We start with a 122-residue nanobody set against a bacterial response regulator receiver protein. The structures and binding outcomes that follow are all predicted, and none is measured.

The target: MKILIVEDDFASRKLMENLLKEFGDYDSVVDGEEALQAFRISLEDKTPYDLICLDIMLPKLDGQTVLREVRRIEEERGILGLDGAKVIMTTALGDAVNVMTAFRSQCEGYIQKPITKEKLVSMMLDLGLLAH

The starting design: QVQLVESGGGLVQPGGSLRLSCAASGFILGILRMGWYRQAPGKQRELVARFFSGGSTEYADSVKGRFTISGDNAKNTVYLQMNSLKPEDTAVYYCNAFINRGGGYDYGVLYWGQGTQVTVSS

Computed backbone of the complex, before any changes:
Amino acid sequence: MKILIVEDDFASRKLMENLLKEFGDYDSVVDGEEALQAFRISLEDKTPYDLICLDIMLPKLDGQTVLREVRRIEEERGILGLDGAKVIMTTALGDAVNVMTAFRSQCEGYIQKPITKEKLVSMMLDLGLLAH
Amino acid sequence: QVQLVESGGGLVQPGGSLRLSCAASGFILGILRMGWYRQAPGKQRELVARFFSGGSTEYADSVKGRFTISGDNAKNTVYLQMNSLKPEDTAVYYCNAFINRGGGYDYGVLYWGQGTQVTVSS
Repeated sequence: MKILIVEDDFASRKLMENLLKEFGDYDSVVDGEEALQAFRISLEDKTPYDLICLDIMLPKLDGQTVLREVRRIEEERGILGLDGAKVIMTTALGDAVNVMTAFRSQCEGYIQKPITKEKLVSMMLDLGLLAH
Repeated sequence: QVQLVESGGGLVQPGGSLRLSCAASGFILGILRMGWYRQAPGKQRELVARFFSGGSTEYADSVKGRFTISGDNAKNTVYLQMNSLKPEDTAVYYCNAFINRGGGYDYGVLYWGQGTQVTVSS
């Protein structure tokens, strides 16, 4: 499994890296522009991400803008239906507006911080990224 | 954990009607969004209709006035009433649901059903 972690907060980013490193190779980026660059490179190299963990509140391009652009790039390249990257949005605790925005968006899941291994494993199982 | 099961598909003549059902079962704290999508052979899966927990609905332009989405939150079920069916409505129809899995909207996950075939032919 190839994973992209998009998180500007140092502590949150290290937590995500530590939780996800046992499930696959990962790249970490700190803003929305780097996220799109990493995503485009992964497609050009024919090593697409299986999972993108995407913070909604990012510098430069916010997470919802990144998600819309990811889906647009996938559509242009004929990546159909369920063949696209699984996107999990992360939001701050108590951020009801961004929770509503997430489930109205094209993501496959959302997590309010703090991120726990139990939530991530449960979601990856439900999304078919992990086998029983 | 959570399963979505579609039913109600079948063969129908042009101008006919069908009612699709999608029932969600398993560990569900709440349904945030349910929707119907369709995929014709050789085409991308496209949105047909969505129902949000607040009661709002969205429809693809191609089905407005002919299709109606409705929900029964007590049964964790969404319905698609399809009237005035046309051959171009022929597709596999998939249900999905964005489901709250944690107290206080802690986390949510999108689930897909396995699909039900709708065939409209003369």

Numbering is sequential along each chain, without an antibody scheme. The binder's CDR3 loop lies along a target strand: Asp106, Gly108 and Leu110 form backbone hydrogen bonds with target Gln112, Tyr110 and Glu108, respectively. CDR1 and CDR2 meet the target helix carrying Phe103 and Arg104, while the framework touches target Leu80 and Leu82. Each variant is compared with the template, the best design so far.

## L32Y

Our first substitution, L32Y in CDR1, comes out behind in the prediction. Like leucine, tyrosine rests against target Phe103 and Tyr110, and it adds a hydrogen bond to the latter. But CDR3 contacts shift, suggesting that the larger ring disturbs its neighbours.

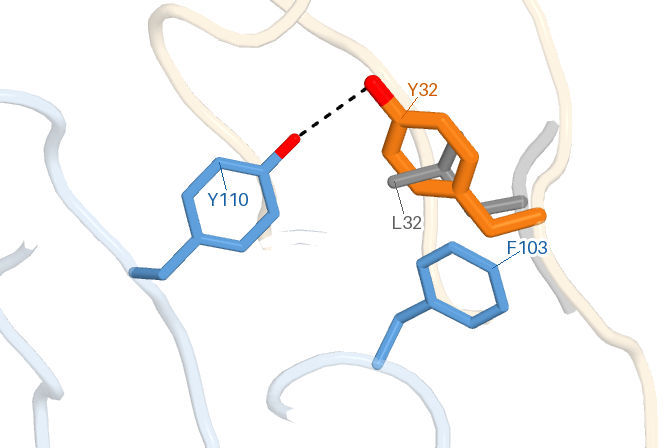
L32Y with target Phe103 and Tyr110, showing the old side chain in gray, the new in orange and the target in blue. Each close-up shows one of several predicted models, with close polar atoms joined by dashes; the description keeps to bonds found in a majority of the models.

## R33I

With R33I, also in CDR1, predicted binding is reduced. Arginine hydrogen-bonds to the backbone of target Phe103 and Ser105. Isoleucine offers nonpolar contact with target Met100 and Phe103 instead, while binder Leu32 leaves target Phe103 and Tyr110. Here the exchange apparently does not pay.

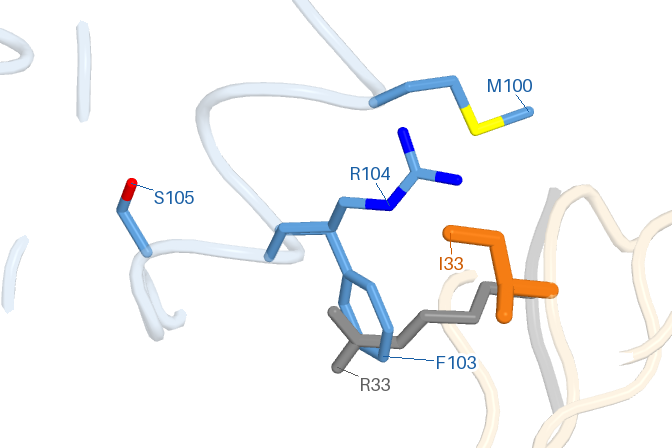
R33I beside target Met100, Phe103, Arg104 and Ser105.

## R33M+Y105A

R33M+Y105A underperforms badly in silico. Binder Met33 trades arginine's hydrogen bonds for contact with target Met100. In CDR3, Ala105 makes a backbone hydrogen bond to target Tyr110, where tyrosine bonded to Gln112. This variant alone cannot apportion the loss.

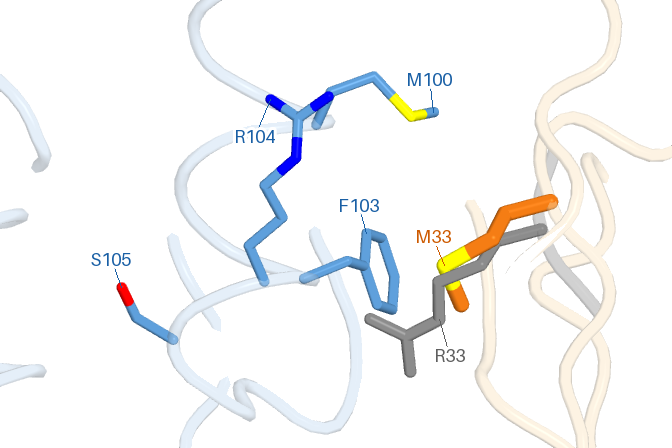
R33M with target Met100, Phe103, Arg104 and Ser105.

## G108R+Y111F

The CDR3 pair G108R+Y111F is predicted to be strongly deleterious. The binder cannot be placed reliably, so we reason from the template. Arginine might crowd the strand pairing, and phenylalanine lacks the hydroxyl that probably bonds to target Asp126. Either could matter.

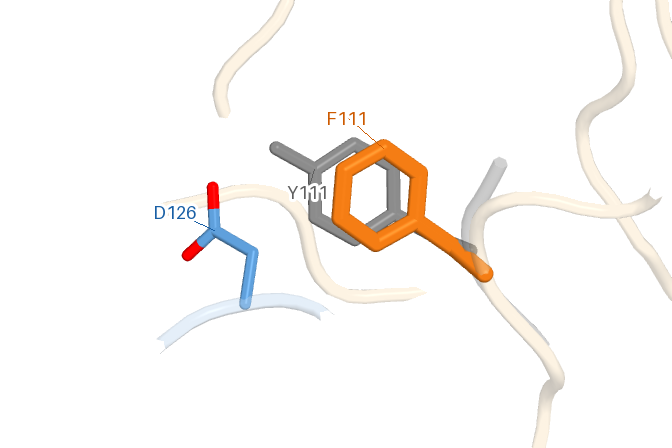
Y111F with target Asp126, the variant overlaid on the template's pose.

## L110F

L110F, in CDR3, falls far behind in the prediction. Leucine lies against target Glu108 and pairs with its backbone. A rigid ring may not fit there, though the variant gives no dependable pose to check.

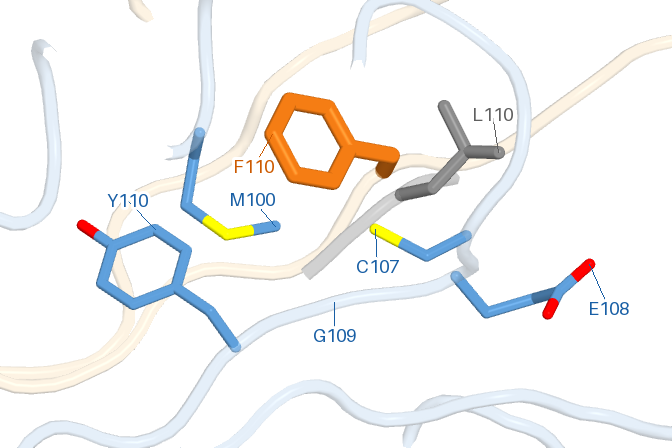
L110F among target Met100, Cys107, Glu108, Gly109 and Tyr110.

## L32R+Y105K

For L32R+Y105K, predicted binding is sharply reduced, and the binder's placement becomes uncertain. Positive charges replace a leucine touching target Phe103 and Tyr110 and a tyrosine whose backbone bonds to target Gln112. Burying either charge could be costly.

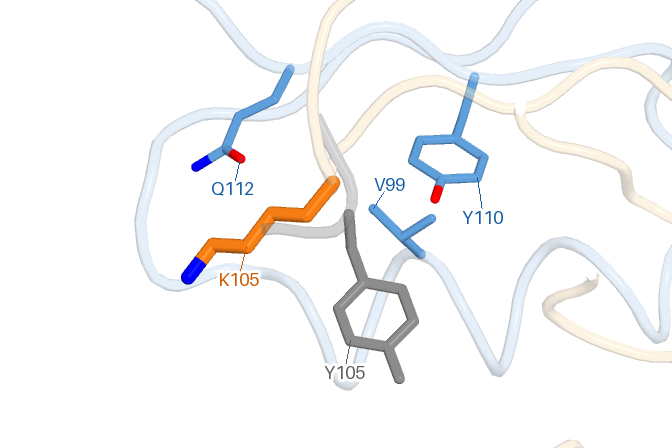
Y105K near target Val99, Tyr110 and Gln112.

## G108L

G108L is inferior by the score. Leucine keeps glycine's backbone bond to target Tyr110 and adds side-chain contact, but binder Leu32 loses that tyrosine, and binder Phe98 loses target Glu108 and Gly109. Glycine may leave room for its neighbours, which would also fit the earlier variant containing G108R.

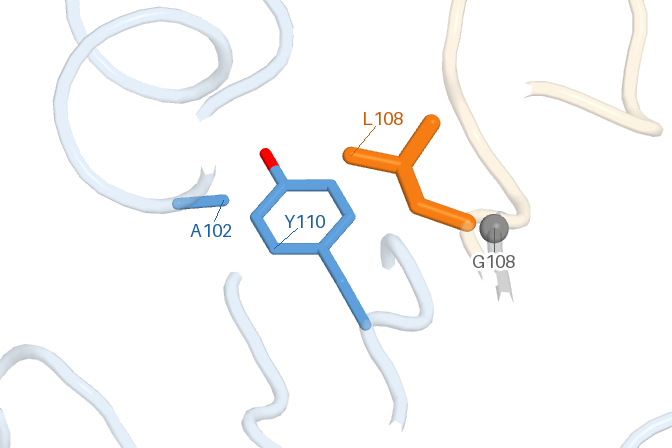
G108L with target Ala102 and Tyr110.

## F52Q+Y107V

F52Q+Y107V underperforms by a wide margin in silico. In CDR2, phenylalanine leans on target Arg104, whereas glutamine finds no steady partner. In CDR3, tyrosine spans target Ile111, Lys119 and Met123, whereas valine reaches only Lys119. Both losses may contribute.

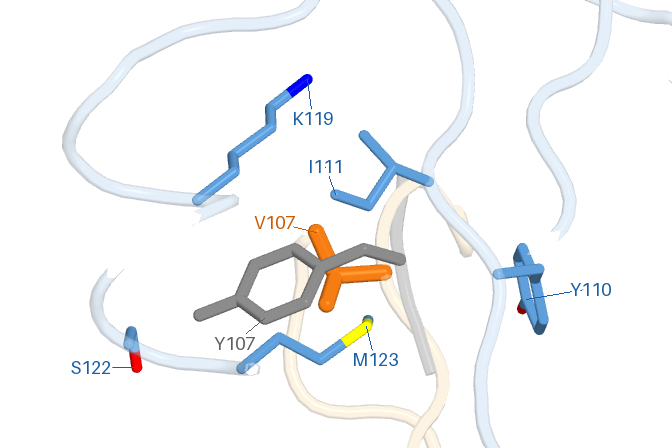
Y107V amid target Tyr110, Ile111, Lys119, Ser122 and Met123.

## F98Y

F98Y adds a hydroxyl in CDR3 and is predicted to be highly deleterious. Phenylalanine nestles between target Phe103 and the stretch from Cys107 to Tyr110. The variant has no trustworthy pose, but a snug site may offer the hydroxyl neither room nor a partner.

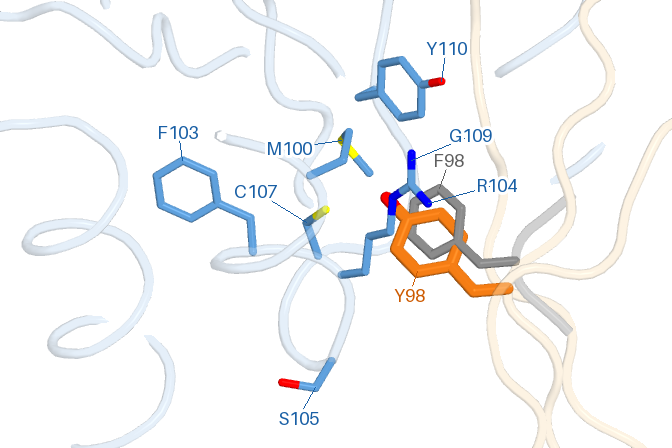
F98Y with target Met100, Phe103, Arg104, Ser105, Cys107, Gly109 and Tyr110.

## R33M

On its own, R33M comes out behind in the prediction. Like isoleucine, methionine contacts target Met100 and Phe103 and gives up arginine's hydrogen bonds. The drop is smaller than for R33M+Y105A, suggesting that removing the binder's Tyr105 ring adds a cost in that pair.

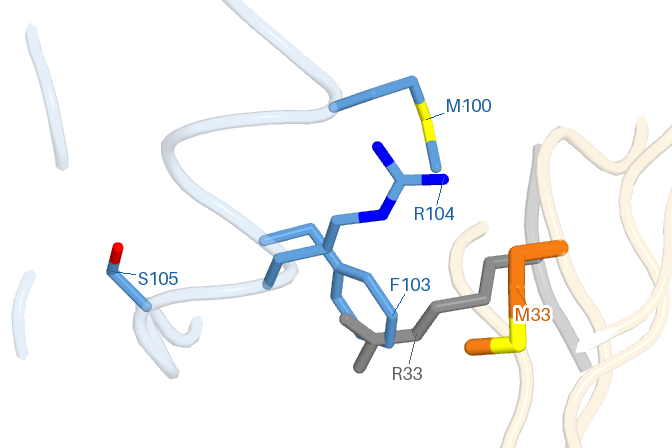
R33M alongside target Met100, Phe103, Arg104 and Ser105.

## Y107S

Y107S reduces predicted binding. Serine still touches target Ile111 but no longer reaches Lys119 or Met123. As with valine, a short side chain seems unable to bridge the target's strand and helix.

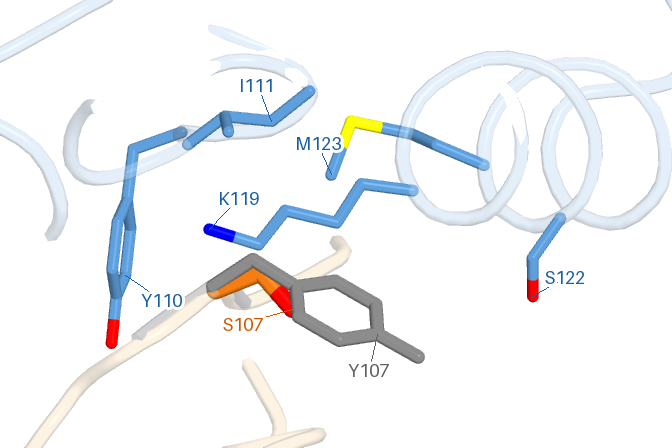
Y107S with target Tyr110, Ile111, Lys119, Ser122 and Met123.

## D106H

D106H, in CDR3, is far inferior by the score. Aspartate combines backbone pairing at target Gln112 with a salt bridge to Lys119. Losing the negative charge is a plausible cause, although the new pose is too uncertain to interpret.

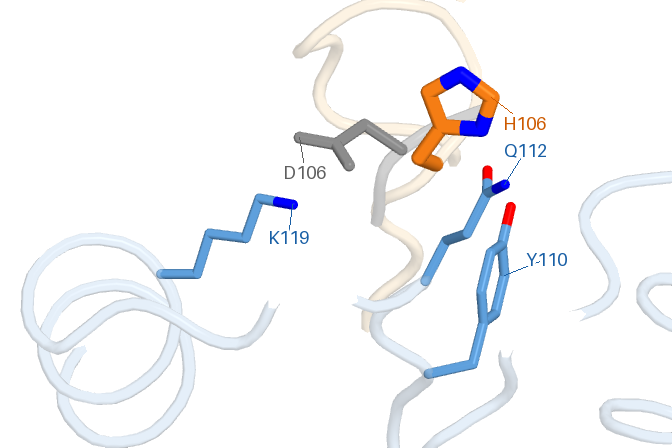
D106H beside target Tyr110, Gln112 and Lys119.

## S56E+N100D

With S56E+N100D, predicted binding is improved, and this variant becomes the template. In CDR2, serine only grazes target Arg104, while the longer, negative glutamate forms a salt bridge with it. In CDR3, aspartate, like asparagine, just brushes target Tyr110. The bridge is a tempting explanation, but neither substitution is tested alone.

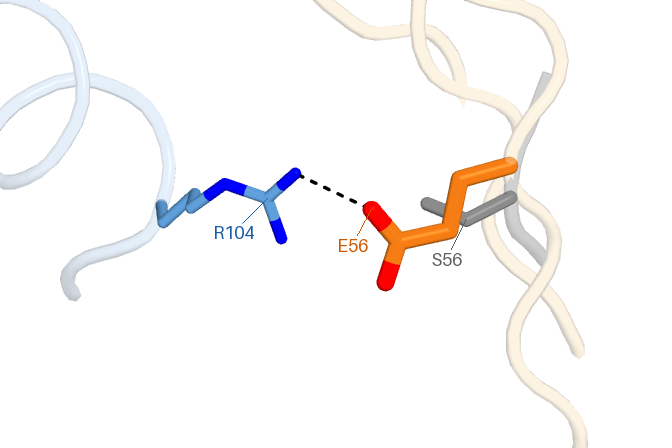
S56E with target Arg104.

## R33V

R33V outperforms the new template in silico and is carried forward. Valine exchanges arginine's hydrogen bonds for nonpolar contact with target Phe103. Binder Arg50 also settles against Phe103, though near the like-charged target Arg104, and binder Phe52 gains target Met100. Binder Leu32 again leaves target Phe103 and Tyr110.

Isoleucine and methionine cause similar shifts, so the contacts do not explain the opposite outcome. Valine's smaller size may matter, or the presence of S56E+N100D.

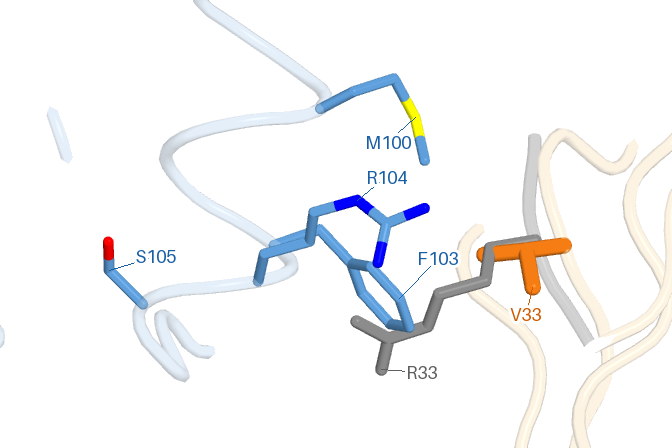
R33V near target Met100, Phe103, Arg104 and Ser105.

## G104V

G104V, in CDR3, is predicted to be neutral, and the template keeps glycine. Both residues scarcely reach target Gly94, so there is probably little interface here to gain or disturb.

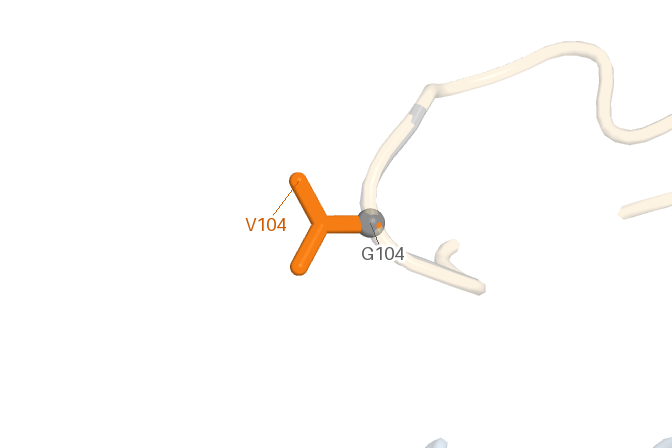
G104V, with no target residue close enough to draw.

## The design and its target

The best design carries R33V+S56E+N100D and comes out far ahead of the start in the prediction, with a confidently modelled interface.

Its sequence: QVQLVESGGGLVQPGGSLRLSCAASGFILGILVMGWYRQAPGKQRELVARFFSGGETEYADSVKGRFTISGDNAKNTVYLQMNSLKPEDTAVYYCNAFIDRGGGYDYGVLYWGQGTQVTVSS

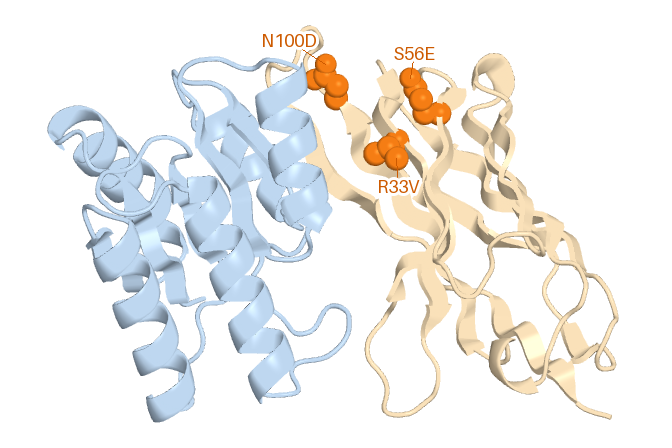
The final complex, with the target pale blue, the binder pale orange and the side chains of R33V+S56E+N100D as orange spheres.

So what does this target want? The predictions favor a CDR3 that pairs with the target strand through binder Asp106, Gly108 and Leu110: an acid facing target Lys119, a glycine that leaves room, and an aliphatic side chain. They favor binder Phe98 against target Phe103, and a large ring at binder position 107 reaching target Met123. Binder Arg101 and Tyr111 keep polar contacts with target Asp126.

Around the target's Phe103 and Arg104, they favor a small nonpolar residue at binder position 33, in a design with acids at 56 and 100. In the final model, binder Asp100 hydrogen-bonds to target Tyr110, and the salt bridge to target Arg104 comes from binder Glu58 rather than Glu56, so nearby negative charge may matter more than one particular pairing.

On the binder, the predictions argue against extra bulk at 32, 108 or 110, a hydroxyl at 98, a short side chain at 107, and losing the acid at 106.